# A nanobody interface with Immunity protein 8

The target is Immunity protein 8 from Eubacteriales.

Target sequence: MEDIFYLSTKKINVKDINKIAEKVNVKSTFIPKTLDVLEIEYCDGITASWFNMSLCEFQEPEDEKFLNDNKIEAVFCISHHPRNLKIIMPHIKNVLKEYGGWIGNDNEKFQPWFNLENIESFEYQI

Starting nanobody, numbered sequentially along the chain: EVQLVESGGGLVQAGGSLRLSCVASGITLDDHWNAWYRQPPGNERDWVATIHKKYKMYADSVKGRFTVSRDNAKNTLYLQMNSLEPEDTATYYCWDFFNKIWGQGTLVTVSS

A model of the two together, with the target as the first chain:
């Protein structure tokens, strides 16, 4: 399993991400009673989990400062199998289209970032 | 066979501390998404804390009082609970999101 991050300046939750999943005709979605994750089956055997990290109190002062300085109001970690990311991308692009923001990586300050305008550079690297 | 086993629960006075442990066998916790949940008497399970890599998240009711951690060498998840309140009384469960398994639970009772 690998991680990528979705960051937005909009206050959004797992239900908002789920509405976009419905638009791209995923096979099924599930939001546990705890509301901390959205689990998606995109097609047979191809799944990902969107963990709501907006509830995260980041322990490193530099991460918290970074999020505040960029006015980030929502952070999601997308945990996926590496081979499946191309199948997930239509959902990700529609989330970016609706709510703006960026796809980031599991690195310092979530770098590098990709928005809707340059997301093809990210896809090419996959 | 995959198992999660919680321990460290007990009776404690309000204001006290406990450390819960969750030992995994048959799987490696490593970079998994792991969480602590609790079930107060007569209620549904509530989320308490989640750990993934360096990232830690807490329910508002426990922020500043509880700390989740993991020791990968011991394949063990921890919950350090400080400044305990009677409302923290519950059976505490660990959860592994990857394997979709629960532990059996450990009872924590906080008396006033």
């Amino acid at each position: 399993m690998e991680d990528i991050f979705y960051l937005s300046t909009k206050k959004i939750n797992v239900k908002d991400i789920n509405k976009i999943a419905e638009k791209v005709n995923v096979k099924s979605t599930f939001i546990p009673k705890t509301l901390d994750v959205l689990e998606i089956e995109y097609c047979d055997g191809i799944t990902a989990s969107w963990f709501n990290m907006s509830l995260c109190e980041f322990q490193e002062p530099e991460d918290e400062k970074f999020l505040n300085d960029n006015k980030i109001e929502a952070v999601f970690c997308i945990s996926h199998h590496p081979r499946n990311l191309k199948i997930i991308m239509p959902h990700i692009k529609n989330v970016l289209k609706e709510y703006g923001g960026w796809i980031g990586n599991d690195n310092e300050k979530f770098q590098p970032w990709f928005n809707l305008e340059n997301i093809e550079s990210f896809e090419y690297q996959i | 066979e995959v198992q999660l086993v919680e321990s460290g629960g007990g009776l404690v006075q309000a204001g006290g501390s406990l450390r819960l442990s969750c030992v995994a066998s048959g799987i490696t916790l490593d970079d998994h998404w792991n969480a602590w949940y609790r079930q107060p008497p007569g209620n549904e399970r509530d989320w308490v804390a989640t750990i993934h890599k360096k990232y830690k998240m807490y329910a508002d009711s426990v922020k500043g009082r509880f700390t989740v951690s993991r020791d990968n060498a011991k394949n063990t998840l921890y919950l350090q609970m400080n400044s305990l309140e009677p409302e923290d009384t519950a059976t505490y469960y660990c959860w592994d999101f990857f394997n979709k398994i629960w532990g059996q639970g450990t009872l924590v009772t906080v008396s006033s």

All structures and binding outcomes here come from prediction, and none has been measured.

## CDR2 and CDR3 at the target's strands and loops

The first round, H52D+F97I, replaces the binder's His52 in CDR2, which hydrogen-bonds to the target's Asp3, and Phe97 in CDR3, which rests on the target's Phe51. Modeled together, the mutations appear to impair binding severely, and the starting design remains the baseline. No reliable pose emerges. An aspartate facing Asp3 would plausibly be repelled, although the two mutations are not tested separately.

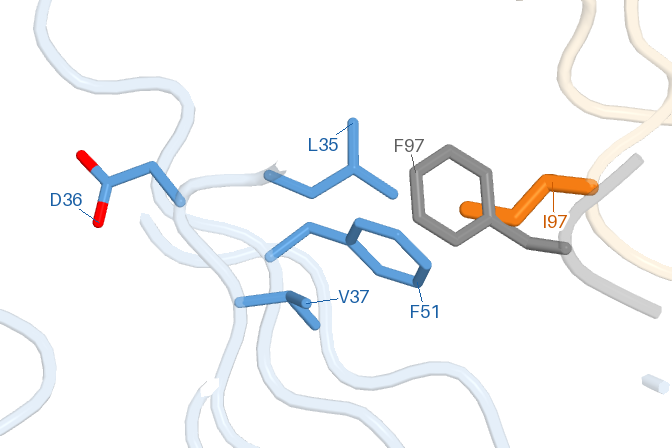
F97I near the target's Leu35, Val37 and Phe51, with the old side chain in gray, the new one in orange and target residues in blue. Only one of the repeated predictions is pictured each time, with dashes for its possible hydrogen bonds; a bond that most other predictions lack is treated as absent in the text.

K54R+M57F alters two CDR2 residues: Lys54, salt-bridged to the target's Asp63, and Met57, which lies against the target's Met53, Leu55 and Cys56. The pair is a predicted gain for binding and becomes the baseline. Arg54 only grazes the target, and the binder's Trp33 loses contact with Met53, while Phe57 keeps the methionine's partners. A broad, rigid ring may cover this nonpolar patch better, but the gain belongs to the pair.

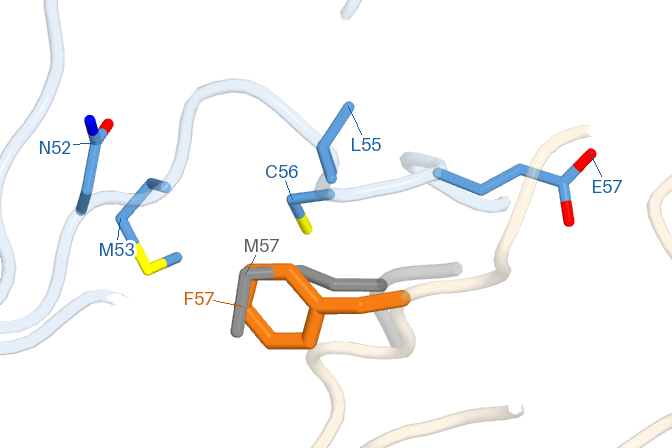
M57F beside the target's Met53, Leu55 and Cys56.

In D30N+K56V+Y58R, the binder's Asp30 in CDR1 has no lasting target contact. In CDR2, Lys56 shares a backbone hydrogen bond with the target's Glu57, and Tyr58 leans on the same glutamate. Swap in all three and the nanobody is predicted to bind more strongly, so they are carried forward. Asn30 stays free, Val56 preserves the backbone bond, and Arg58 adds a salt bridge and a backbone hydrogen bond to Glu57. This closer engagement of the acidic residue is a likely contributor.

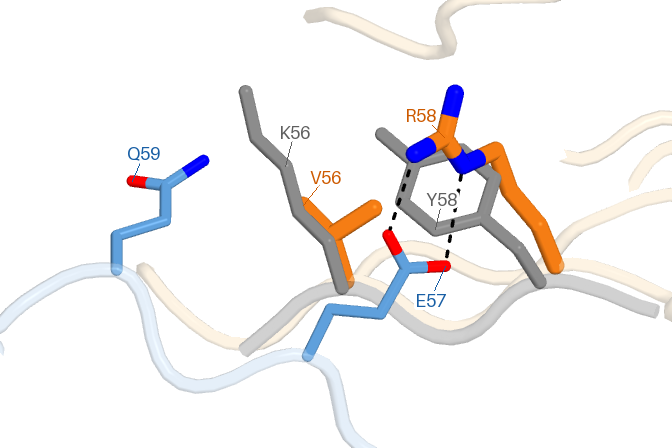
K56V+Y58R with the target's Glu57 and Gln59.

The next round models Y55F+R58N+F98W. The binder's Tyr55 sits among the target's Phe5, Met53, Cys56 and Phe58 and hydrogen-bonds to Asp106, Arg58 holds Glu57, and Phe98 in CDR3 touches Met1. The combination appears to impair binding greatly and is discarded. Phe55 keeps the nonpolar contacts but has no hydroxyl for Asp106, Asn58 retains only a hydrogen bond to Glu57, and Trp98 still meets Met1. The thinner polar network may explain the loss.

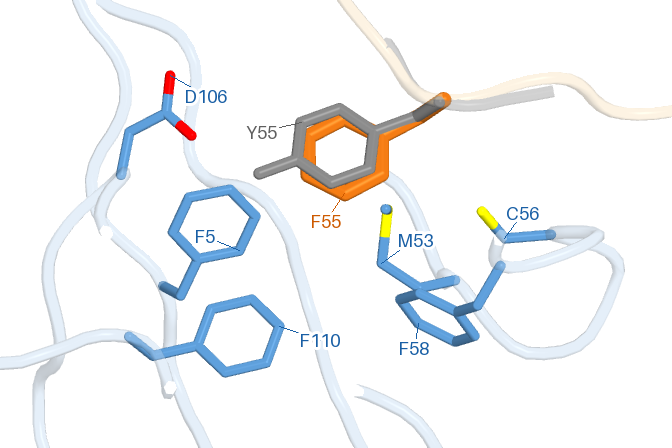
Y55F among the target's Phe5, Met53, Cys56, Phe58 and Asp106.

R58H+F97I+F98L revisits the binder's Arg58, paired with the target's Glu57, and Phe98, on Met1. It also replaces Phe97, which now spreads over the target's Leu35, Val37, Glu39, Ser49 and Phe51. The set is a computed gain for binding and forms the new baseline. His58 hydrogen-bonds to Glu57 without a salt bridge, Ile97 touches Leu35 and Phe51, and Leu98 joins it on Phe51. The binder's framework Tyr37 also gains a hydrogen bond to the target's Thr34. Smaller aliphatic side chains may fit better around Phe51, and since F97I is tolerated here, H52D becomes the likelier cause of the first round's loss.

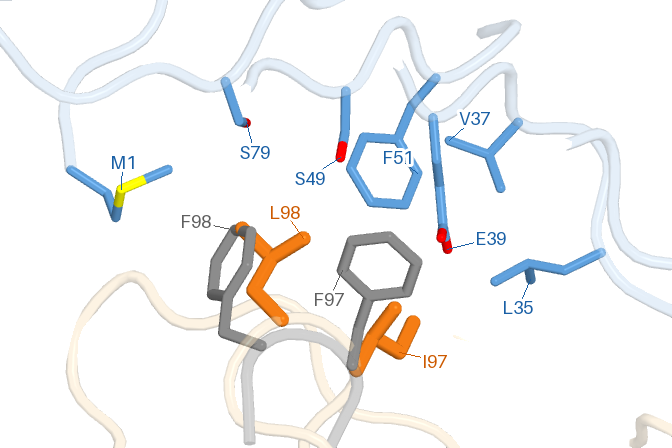
F97I+F98L with the target's Met1, Leu35 and Phe51.

## The surface around the target's Phe51 and Met53

W33M+V56R changes Trp33 in CDR1, which covers the target's Phe51 and Cys77 and hydrogen-bonds to Ser79, along with Val56, whose backbone pairs with the target's Glu57. Swap these in and the expected result is a far weaker binder, leaving the baseline in place. The complex cannot be placed with confidence. Methionine lacks both the flat face and the ring NH of tryptophan, which may matter, though Arg56 could share the blame.

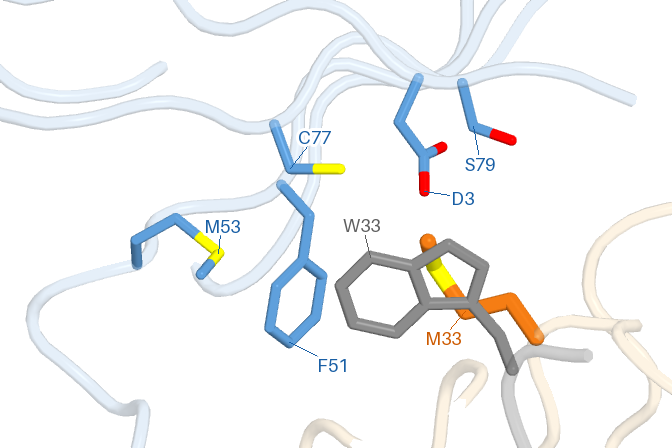
W33M near the target's Phe51, Cys77 and Ser79.

What is modeled next is K53L+I97T+L98K. In CDR2, Lys53 bridges the target's Asp3 and Asp106, while the binder's Ile97 and Leu98 meet the target's Phe51. The mutations appear to impair binding sharply and are not kept. The prediction settles on no dependable arrangement. The chemistry seems mismatched at both sites, with a hydrocarbon offered to acidic residues and polar groups offered to an aromatic ring.

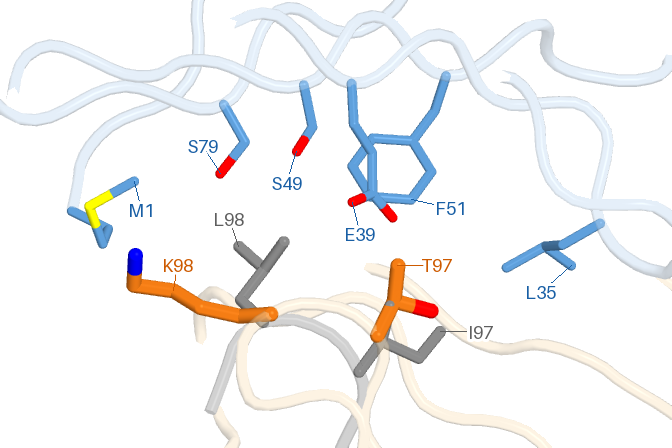
I97T+L98K near the target's Leu35 and Phe51.

W33I+Y55V replaces the binder's Trp33, on the target's Phe51 and Cys77, and Tyr55, in the cluster around the target's Phe5 and Phe58. It is a large predicted loss for binding, and the baseline stands. The binding mode is unresolved. Short, branched side chains probably cannot fill the space that the rings occupy.

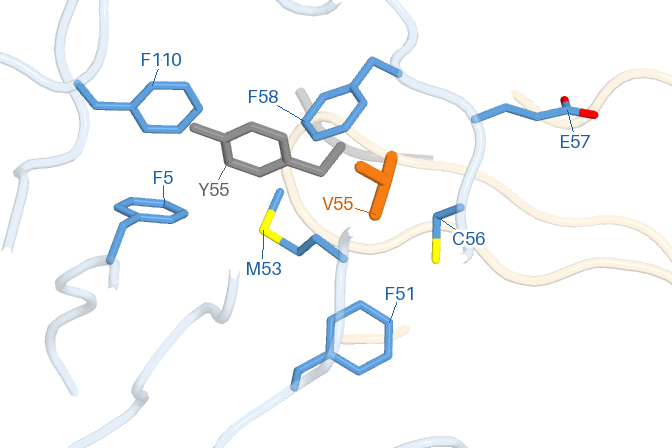
Y55V with the target's Phe5, Met53, Cys56 and Phe58.

W33M+R54K+H58Y again removes the binder's Trp33 from the target's Phe51, Cys77 and Ser79. It also exchanges Arg54, which brushes the target's Gln59, Asp106 and Asn107, and His58, bonded to Glu57. With these swapped in, the nanobody is predicted to be much weaker, and none is retained. There is no trustworthy pose. Lys54 and Tyr58 both occur in the starting design, which does dock, so suspicion falls mainly on Met33.

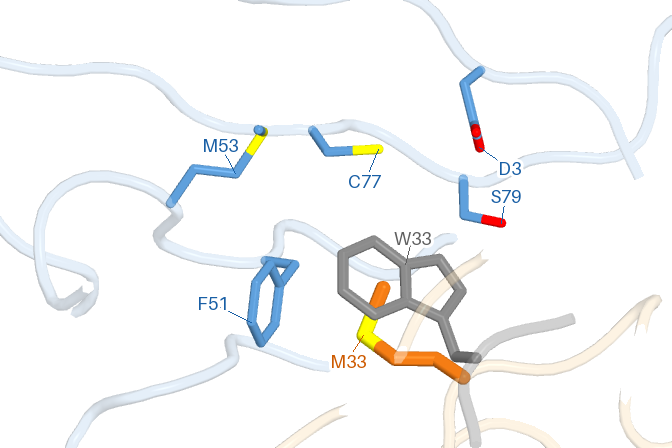
W33M beside the target's Phe51, Met53, Cys77 and Ser79.

## CDR2 from the target's Asp3 to its Glu57

The tenth round models H52K+F57L, altering the binder's His52, hydrogen-bonded to the target's Asp3, and Phe57, on the target's Met53, Leu55 and Cys56. Binding appears heavily impaired, so the baseline is unchanged. No convincing complex forms. Lysine complements Asp3 in charge, which suggests that histidine's shape matters or that leucine covers the nonpolar patch poorly.

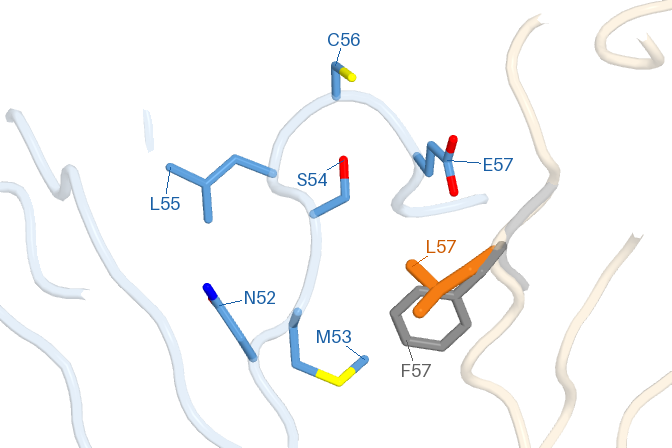
F57L with the target's Met53, Leu55 and Cys56.

K53G+Y55H+F57H changes the binder's Lys53, which pairs with the target's Asp3 and Asp106, together with Tyr55 and Phe57, which both contact the target's Met53 and Cys56. The set is a major computed loss for binding and is dropped. Its placement on the target is uncertain. Glycine cannot form salt bridges, and the smaller, more polar histidine rings probably suit the hydrophobic surface less well.

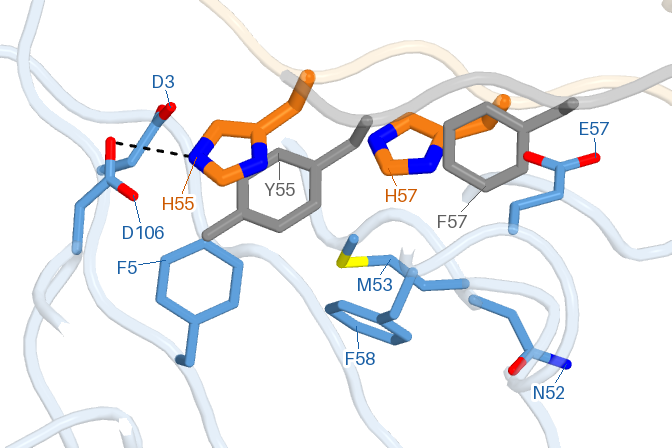
Y55H+F57H near the target's Phe5, Met53 and Phe58.

Y55E+V56T+F57R spans the binder's Tyr55, Val56 and Phe57, which follow the target's loop from Met53 to Phe58, with Tyr55 also reaching Phe5. Swap these in and the modeled binder ends up far weaker than the baseline, which is retained. Glu55 loses Phe5 and Phe58, and Thr56 keeps the backbone bond to Glu57. Arg57 leaves the nonpolar patch for a salt bridge with the target's Asp36 and a hydrogen bond to the backbone of Asn52, while the binder's Lys53 lets go of Asp3. The new polar contacts apparently do not repay the lost aromatic packing.

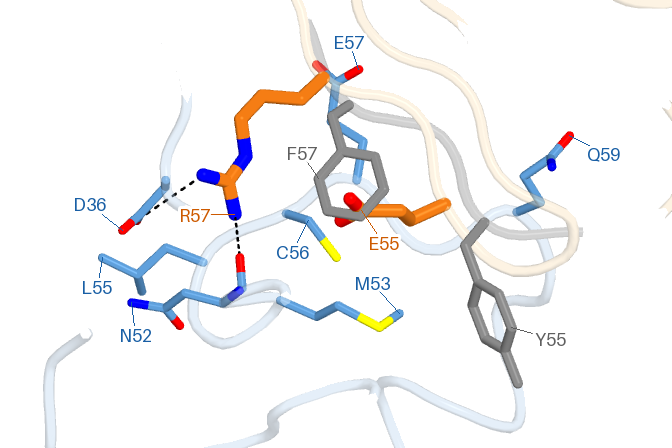
Y55E+F57R with the target's Asp36, Asn52, Met53 and Cys56.

## The central patch and its polar rim

Next comes R54E+I97T, at the binder's Arg54, lightly touching the target's Gln59, Asp106 and Asn107, and Ile97, against Leu35 and Phe51. In the model it appears to impair binding considerably, and it is set aside. Glu54 merely skims Gln59, Thr97 keeps Phe51 but loses Leu35, and the binder's Leu98 slips off Phe51. Both weaker CDR3 packing and a negative charge near an acidic rim are plausible causes.

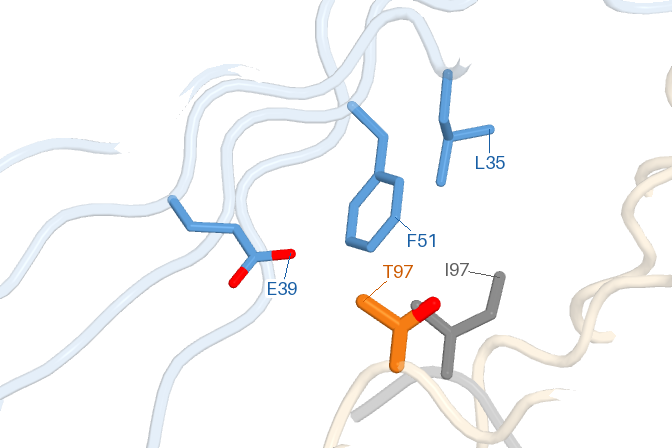
I97T beside the target's Leu35, Glu39 and Phe51.

W33F+K100Y exchanges the binder's Trp33, in contact with the target's Phe51, Cys77 and Ser79, and Lys100 in CDR3, salt-bridged to the target's Glu39. The pair is a steep predicted loss for binding and is not adopted. No pose is well supported. Phenylalanine is aromatic but cannot hydrogen-bond to Ser79, and tyrosine has no charge for Glu39, so either could be responsible.

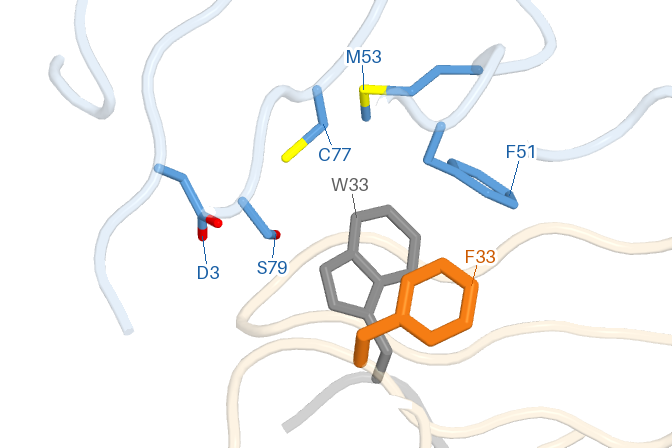
W33F near the target's Phe51, Cys77 and Ser79.

R54K+F57M+H58Y restores starting residues in place of the binder's Arg54, near the target's Gln59, Phe57, on the Met53 patch, and His58, bonded to Glu57. Swap them back and predicted binding is much weaker, so the baseline holds. Lys54 regains its salt bridge to the target's Asp63, but Met57 misses Leu55 and Tyr58 touches Glu57 without hydrogen bonding. In the binder's framework, Trp47 also loses Leu55 and Tyr37 loses its bond to Thr34. These losses probably outweigh the recovered ion pair.

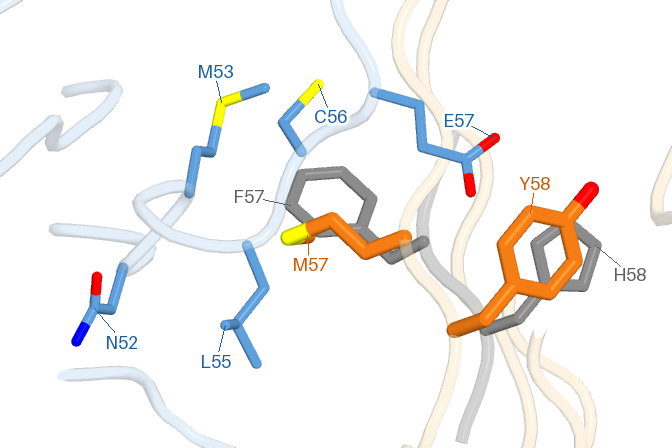
F57M+H58Y with the target's Met53, Leu55, Cys56 and Glu57.

W33I+F57H replaces the binder's Trp33, over the target's Phe51 and Cys77, and Phe57, over Met53, Leu55 and Cys56. As modeled, it appears to impair binding severely and is not carried forward. Ile33 touches only Phe51, His57 moves to the target's Ser54 and Glu57, and the binder's Ile97 loses Phe51. Despite new contacts elsewhere, both nonpolar patches seem less well covered.

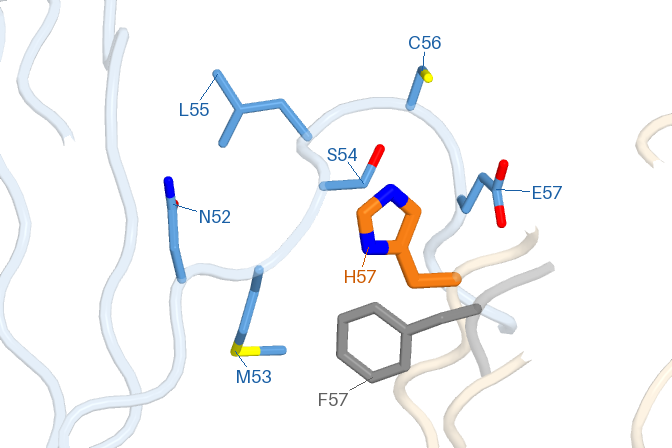
F57H near the target's Met53, Ser54, Leu55 and Glu57.

## What the target asks of a binder

The best design overall is the baseline from the fifth round, carrying D30N+K54R+K56V+M57F+Y58H+F97I+F98L. It is predicted to bind far better than the starting nanobody, with a confidently modeled interface.

Final sequence: EVQLVESGGGLVQAGGSLRLSCVASGITLNDHWNAWYRQPPGNERDWVATIHKRYVFHADSVKGRFTVSRDNAKNTLYLQMNSLEPEDTATYYCWDILNKIWGQGTLVTVSS

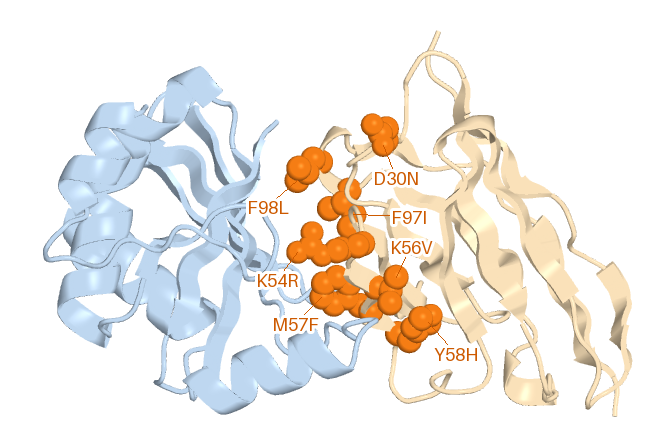
The whole final complex, with the target in pale blue, the binder in pale orange and side chains that differ from the start as orange spheres.

Because every round combines mutations, preferences at single positions are inferences. The predictions favor a hydrophobic center built from the binder's Trp33 over the target's Phe51 and Cys77, Tyr55 against Phe5, Met53 and Phe58, and Phe57 over Met53, Leu55 and Cys56. Every round that replaces Trp33 or Tyr55 is a large predicted loss. In CDR3, the aliphatic Ile97 and Leu98 suit the target's Phe51.

Around this center, the predictions favor hydrogen-bond donors and positive charges facing the target's acidic residues: the binder's His52 for Asp3, Lys53 for Asp3 and Asp106, His58 for Glu57, and Lys100 for Glu39. The binder's position 56 pairs with Glu57 through its backbone and accommodates valine. The models disfavor shrinking the aromatic residues at binder positions 33, 55 and 57, putting polar or charged groups on the nonpolar patches, and placing acidic residues at 52 or 54.